Researcher: The target is a eukaryotic HIT domain-containing protein.

Target sequence: MSEEPKELTLFEKIANHTIPSDMVYEDDLCCAFKDINPCAPVHIIVVPKVCDGLTQLRYMREDQEQLVGHLMRVVGIVAMQQHLEPGYRVVINDGPDAQQTVLHLHIHVIGGKKCGWPPV

Starting minibinder sequence: SNFSKKEVKEYLKELKKLRKRLLRLAKKNKFSEEDMMALKYMLRFMERAIKAGKSVEEDIKEFLDFLDELGADDMIVELEKFHKLTQ

This is the structural model for those sequences.
Amino acid sequence: MSEEPKELTLFEKIANHTIPSDMVYEDDLCCAFKDINPCAPVHIIVVPKVCDGLTQLRYMREDQEQLVGHLMRVVGIVAMQQHLEPGYRVVINDGPDAQQTVLHLHIHVIGGKKCGWPPV
Amino acid sequence: SNFSKKEVKEYLKELKKLRKRLLRLAKKNKFSEEDMMALKYMLRFMERAIKAGKSVEEDIKEFLDFLDELGADDMIVELEKFHKLTQ
């Protein structure tokens, strides 16, 4: 009774370059790439390269706090690389009410236009 | 093996038709949201290669591997028809 290996998420496949993307940042822990369906002139997705059970923010373990801190630092780096000095919005969707589609933690960086208010 | 300007125009027109068929078949095959997104990335990169007048052989090989992993035989048939056109 061998079990099938767990299938890689879309973002793990992008991170290991088996699915092509417009990658704008990459290090040993994470990568950032352009969203295929952008909602603004700049719409970047920042992800850890390995899901490691971190499908949603609600499942973050204590030993993943430094990883998530790093992802937030990369958000800031990418935002400046994309010339978002006027401001940008950072979004993490968790669960179906937030319309999360990929069960792999990902951080939206949205800018290049005046964002709407209220947020929804 | 660069494409001429006339070939680029022809293949982009044919790619638009292929995109419509593949998106319809992906819905019929009940592709997940993740696989739908992957399909769109594959199509975009093939479009870029054609616009640049470049061969799509490696793009199609990767695309066929993706569809084969999903068992999408009807979509493989459509992609192979397009591949033959560009050879």
């Amino acid at each position: 009774m061998s079990e099938e290996p767990k299938e890689l998420t879309l973002f793990e496949k992008i991170a290991n370059h088996t699915i092509p993307s417009d990658m704008v940042y990459e290090d040993d822990l994470c990568c950032a790439f352009k969203d295929i369906n952008p909602c603004a002139p700049v719409h970047i997705i920042v992800v850890p390269k390995v899901c490691d059970g971190l499908t949603q923010l609600r499942y973050m373990r204590e030993d993943q706090e430094q990883l998530v801190g790093h992802l937030m630092r990369v958000v800031g780096i990418v935002a400046m690389q994309q010339h978002l000095e006027p401001g940008y919005r950072v979004v993490i969707n968790d669960g179906p009410d937030a319309q999360q589609t990929v069960l792999h933690l990902h951080i939206h960086v949205i800018g290049g236009k005046k964002c709407g208010w209220p947020p929804v | 093996s660069n494409f001429s300007k006339k070939e680029v125009k022809e293949y982009l027109k044919e790619l638009k038709k292929l995109r419509k068929r593949l998106l319809r078949l992906a819905k019929k095959n009940k592709f997940s949201e993740e696989d739908m997104m992957a399909l769109k990335y594959m199509l975009r990169f093939m479009e870029r290669a054609i616009k640049a007048g470049k061969s799509v052989e490696e793009d199609i090989k990767e695309f066929l591997d993706f569809l084969d992993e999903l068992g999408a035989d009807d979509m493989i048939v459509e992609l192979e028809k397009f591949h033959k056109l560009t050879q």

Modeller: Every structure here is computed, and every binding outcome is inferred from those structures rather than measured.

Researcher: What happens with E34L and A38M, in the binder's second helix?

Modeller: The design is less likely to bind, by the model. Binder Glu34 hydrogen-bonds to the backbone of target Leu10 and rests against Leu10 and Val102. Leucine cannot make that bond and meets target Glu7 instead, while the longer Met38 reaches target Lys13 and Ile19. The lost bond may matter, but either swap could be responsible. The start remains the incumbent.

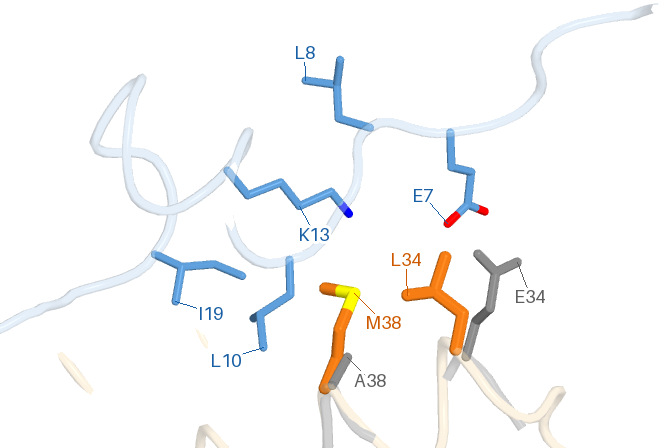
E34L and A38M near target Glu7, Leu10, Lys13 and Ile19, with the old binder laid onto the new pose, old side chains gray, new ones orange and target residues blue. The close-ups each come from a single predicted structure, whose polar contacts are dashed; the text counts only contacts that most of the models share.

Researcher: And E34I with M42Y, on the same helix?

Modeller: Far inferior by the score, so neither is kept. Isoleucine also lacks the means to bond with target Leu10, and tyrosine puts a rigid ring where flexible methionine meets target Pro20. The binder cannot be placed reliably, leaving its new contacts unknown.

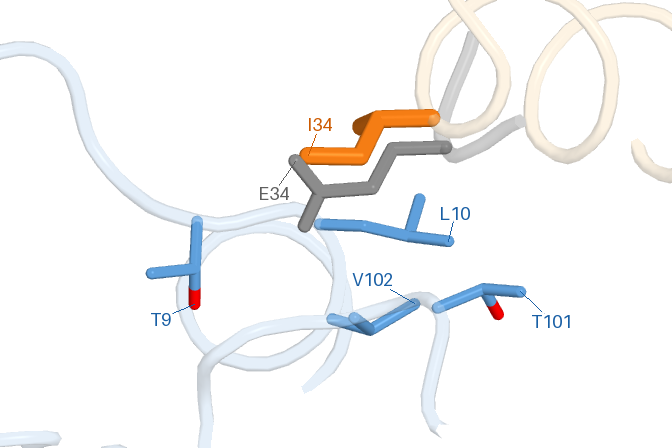
E34I with target Thr9, Leu10, Thr101 and Val102.

Researcher: What about A38G alone?

Modeller: It is predicted to bind more tightly and becomes the incumbent. Alanine and glycine both only graze target Leu10 and Ile19, but binder Phe66 now reaches Ile19. Removing the methyl group may let nearby side chains settle closer.

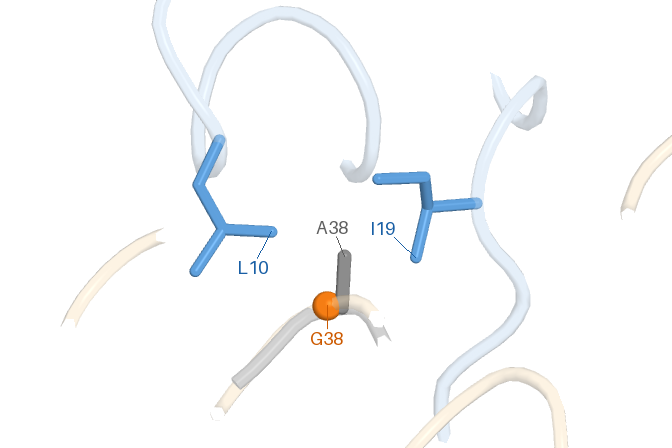
A38G beside target Leu10 and Ile19.

Researcher: How does K40R, also in helix 2, fare?

Modeller: It is about level by the score, and Lys40 stays. Both long, positive side chains make only glancing contact with target Ile36 and Asn37.

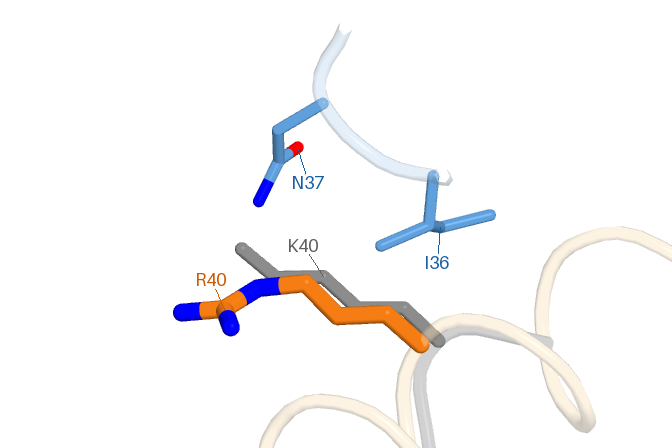
K40R near target Ile36 and Asn37.

Researcher: Take R44V and F45W in helix 2, with E69Q in helix 3.

Modeller: Predicted binding is much weaker, and the incumbent stands. Binder Arg44 and Glu69 form salt bridges with target Asp22 and Lys13 respectively, which neutral replacements cannot do. Tryptophan also enlarges the ring lying along the target loop from Pro20 to Asp22. The new pose is uncertain, and no single swap can be blamed.

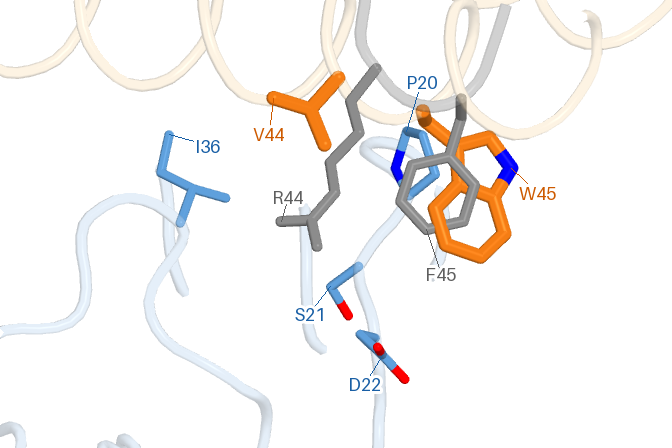
F45W and R44V with target Pro20, Ser21, Asp22 and Ile36.

Researcher: What does R44Y do?

Modeller: The model rates it more likely to bind, so it carries forward. Tyrosine keeps the contact with target Ile36 but gives up the salt bridge to Asp22, and binder Tyr41 loses its hydrogen bonds to the target backbone. A ring may suit hydrophobic Ile36, but the contacts do not explain the gain.

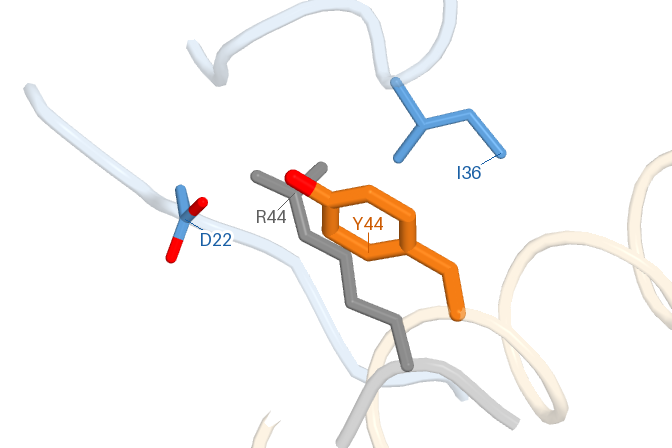
R44Y beside target Asp22 and Ile36.

Researcher: And E62N, in helix 3?

Modeller: The score is essentially unchanged, and the swap is not kept. Glutamate skims target His17, Thr18 and Pro20, while the shorter, neutral asparagine skims only Thr18. Neither is closely engaged here.

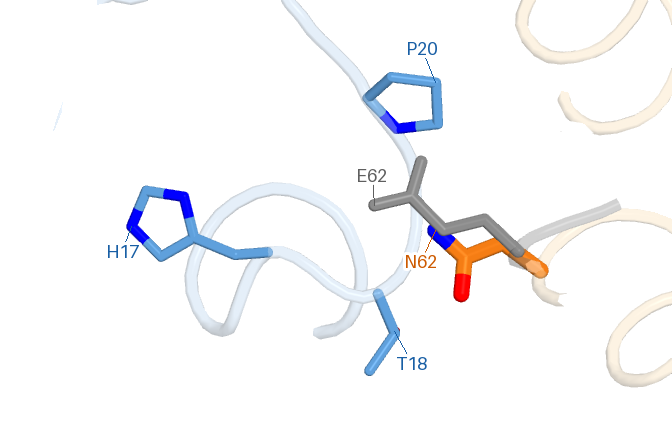
E62N near target His17, Thr18 and Pro20.

Researcher: How about M42I with F45M?

Modeller: That design is far less likely to bind, by the model, and is dropped. Met45 covers the same target loop residues as phenylalanine, but branched Ile42 holds only target Pro20, whereas methionine also reaches Ile19. Binder Tyr41 loses Ile19 too, and Glu69 loses its bridge to target Lys13. Poorer cover of hydrophobic Ile19 may contribute.

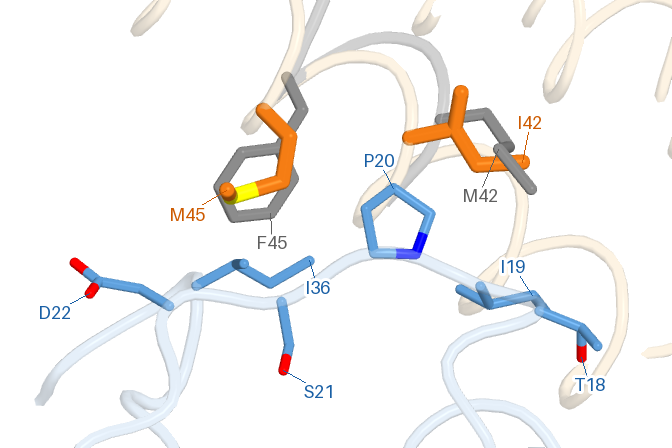
F45M and M42I with target Ile19, Pro20, Ser21 and Asp22.

Researcher: What about M42F?

Modeller: It is predicted to bind more weakly, so the incumbent holds. The ring meets target Pro20 but not Ile19. Binder Phe45 slips off target Asp22, and the Glu69 salt bridge goes again. Two phenylalanines a helical turn apart may crowd each other against this loop.

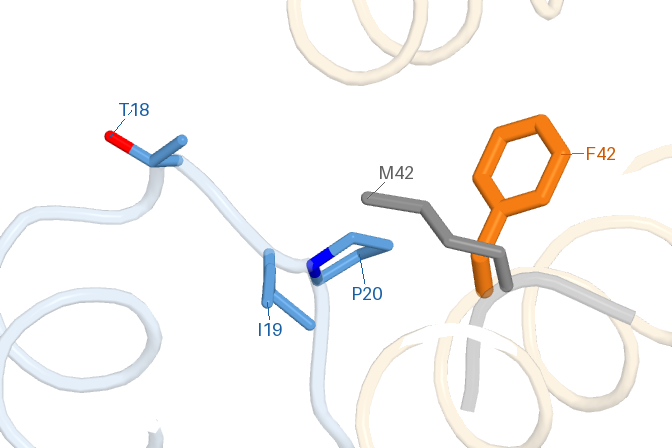
M42F beside target Thr18, Ile19 and Pro20.

Researcher: And M42F together with F45G?

Modeller: Superior by the score, this pair joins Gly38 and Tyr44 in the incumbent. Phe42 lies against both target Ile19 and Pro20, while Gly45 hardly reaches the loop. Binder Met37 and Lys40 gain contact with target Ile36, although Arg48 loses its bridge to target Asp22. Since M42F alone is inferior, F45G makes the difference in this pairing, probably by making room for the ring.

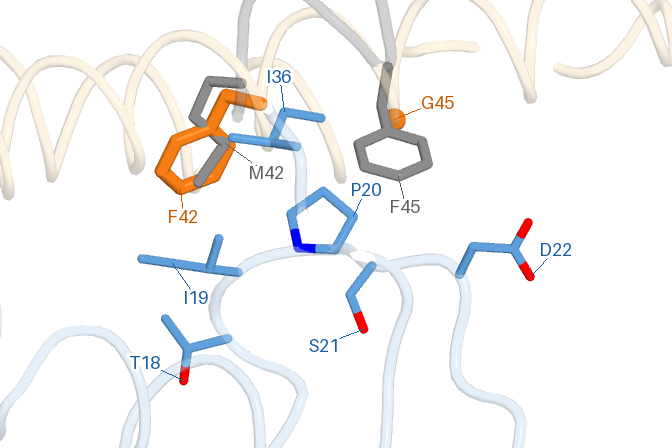
M42F and F45G with target Ile19, Pro20, Ser21, Asp22 and Ile36.

Researcher: What comes of Y41M, in helix 2?

Modeller: Much weaker predicted binding, so Tyr41 stays. Tyrosine sits among target Ile14, Ile19, Ser21, Phe33 and Ile36 and hydrogen-bonds to the backbone of Lys34 and Ile36. Methionine keeps most of those neighbours but loses Phe33 and the bonds. The pocket seems to favor a ring with a polar tip.

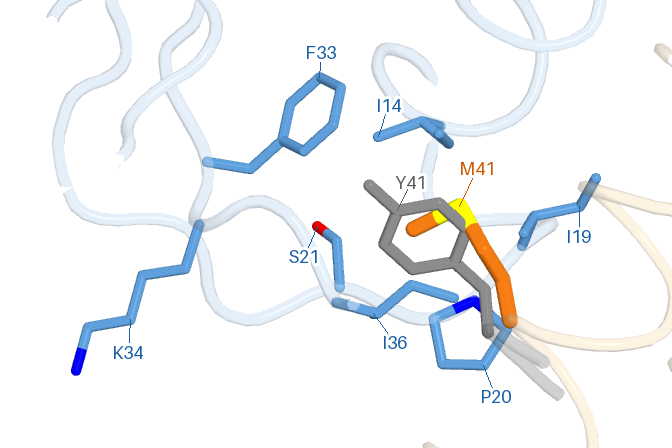
Y41M among target Ile14, Ile19, Ser21, Phe33, Lys34 and Ile36.

Researcher: Consider K40Y, G45A and E69V together.

Modeller: By the model, binding is far less likely, and none is kept. The swaps remove Lys40, which hydrogen-bonds to target Asn37, and Glu69, which pairs with target Lys13 despite the nearby negative Glu7. Alanine also adds bulk near target Pro20. Without a dependable pose, the cause stays unresolved.

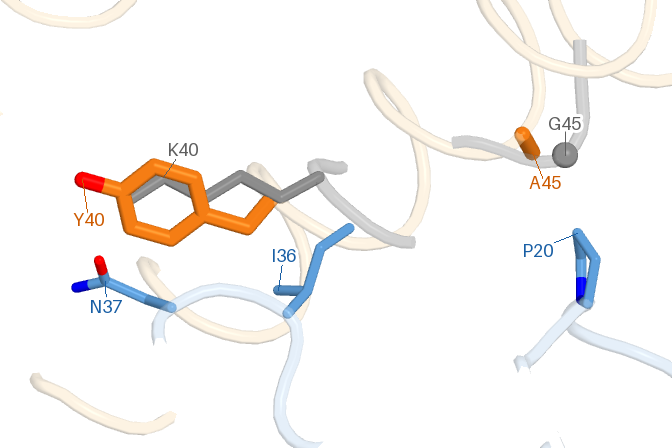
K40Y and G45A near target Pro20, Ile36 and Asn37.

Researcher: What about G38A, Y44R and E62N?

Modeller: This design is predicted to bind more tightly and takes over as incumbent. Tyr44 lies against target Ser21 and Asp22, whereas arginine restores the salt bridge to Asp22 and contact with Ile36. Asn62 now settles against target Thr18, and Ala38, like glycine, only brushes the target. Two swaps undo earlier gains and the third was neutral alone, so their effects appear to depend on context. None can take sole credit.

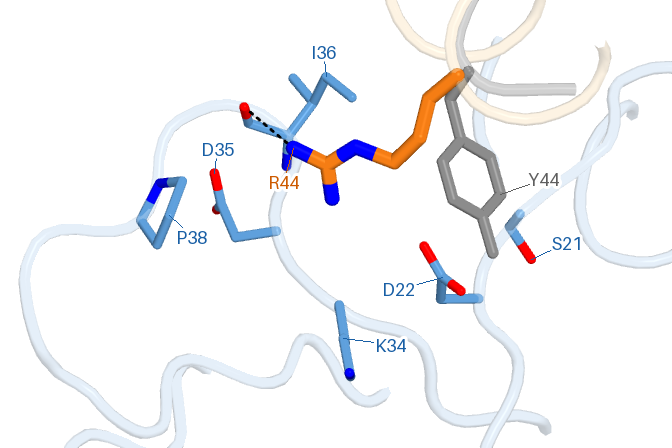
Y44R with target Ser21, Asp22 and Ile36.

Researcher: How does D59F, in helix 3, compare?

Modeller: It is about as likely to bind, by the model, so Asp59 remains. Either side chain rests on target Pro20. Binder Tyr41 and Phe42 pick up target Ile19, with no evident benefit.

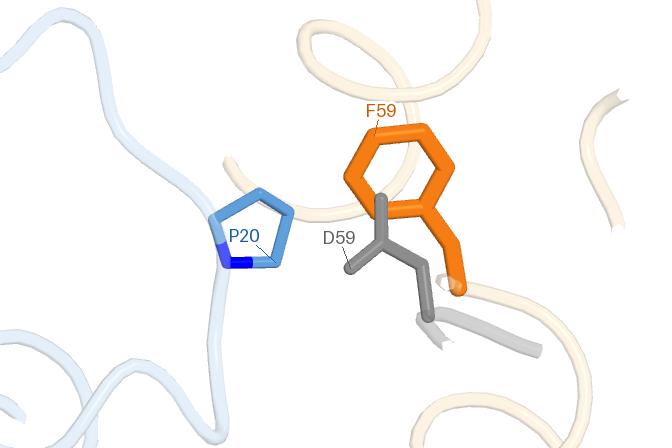
D59F beside target Pro20.

Researcher: And D59K?

Modeller: By the score it is far inferior, and it is set aside. Lysine still meets target Pro20, so the contacts offer no explanation. Since neutral phenylalanine is tolerated, the added positive charge is a likelier cause than the lost negative one.

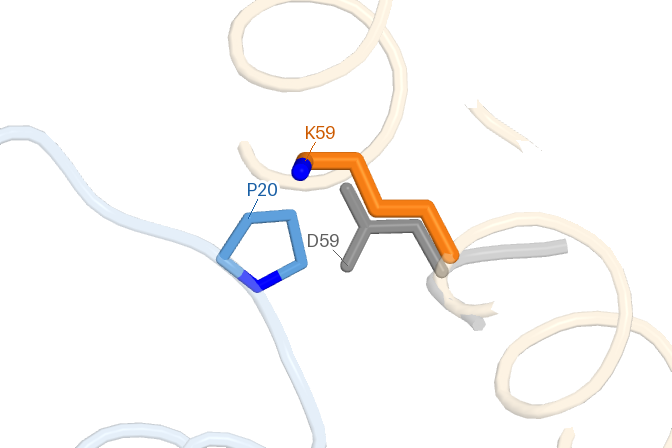
D59K beside target Pro20.

Researcher: What does R44F give?

Modeller: Predicted binding hardly moves, and Arg44 stays. Phenylalanine lies along target Ser21 and Asp22, while both binder positions 44 and 48 lose their salt bridges to Asp22. Renewed contact with target Ile19 and a hydrogen bond from Lys40 to target Asn37 may compensate.

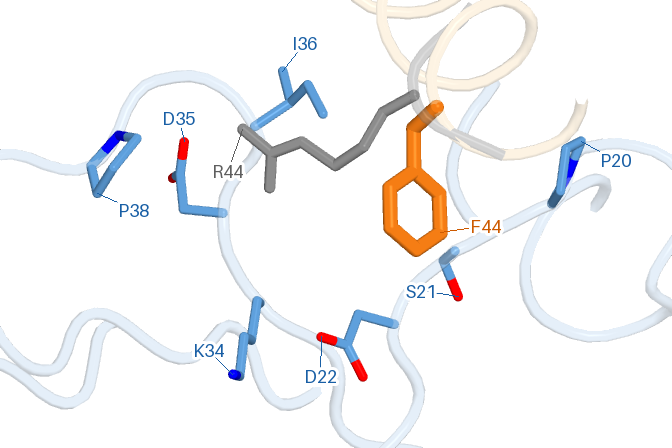
R44F with target Ser21, Asp22 and Ile36.

Researcher: And K40G and R48M in helix 2, with H83R in helix 4?

Modeller: The model makes this design less likely to bind, leaving the incumbent in place. Glycine gives up most of Lys40's contact with target Ile36. Met48 still touches target Asp22 but lacks arginine's salt bridge to it and hydrogen bond to the Ser21 backbone. Position 83 has no stable target contact either way, so the helix 2 swaps are the likelier causes.

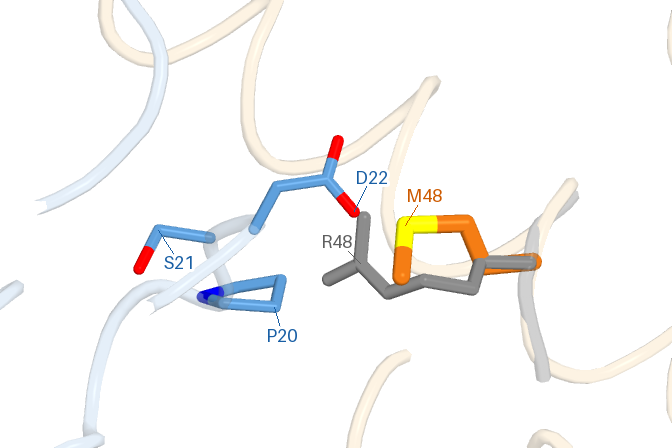
R48M near target Pro20, Ser21 and Asp22.

Researcher: Which design is best overall?

Modeller: The incumbent, which differs from the start by M42F, F45G and E62N. It is far superior to the start by the score, and its interface is predicted with confidence.

Final sequence: SNFSKKEVKEYLKELKKLRKRLLRLAKKNKFSEEDMMALKYFLRGMERAIKAGKSVEEDIKNFLDFLDELGADDMIVELEKFHKLTQ

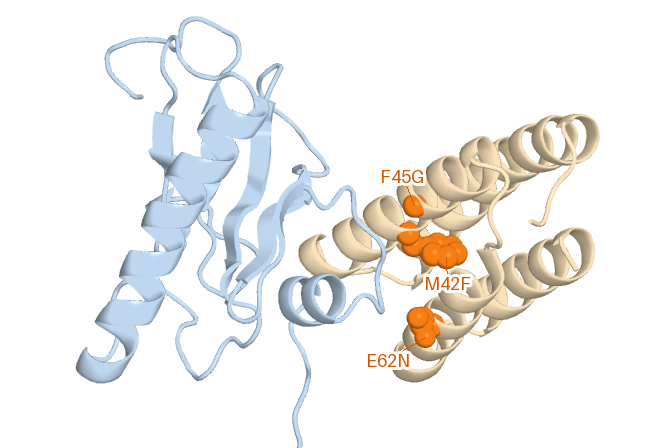
The whole final complex, with the target pale blue, the binder pale orange and side chains that differ from the start as orange spheres.

Researcher: What does this target want from a binder?

Modeller: The predictions favor an interface carried by helix 2. At its centre, Tyr41 supplies a ring for the pocket around target Ile14, Phe33 and Ile36, and a hydroxyl for the nearby backbone. At one end, Glu33 and Glu34 hydrogen-bond to target Thr101 and the Leu10 backbone, while the long side chains of Met37 and Lys40 cover target Ile36. At the other, Arg44 and Arg48 pair with target Asp22, though an aromatic ring also serves at 44.

Beside the target's Pro20 loop, the predictions favor Phe42 when glycine occupies 45, with a small residue at 38. From helix 3, Asp59 and Asn62 rest on target Pro20 and Thr18. The things to avoid are methionine at 41, phenylalanine at both 42 and 45, and lysine at 59. Hydrophobic replacements for Glu34 or Arg48, and neutral ones for Glu69, also look unfavorable, though that evidence comes only from combined swaps.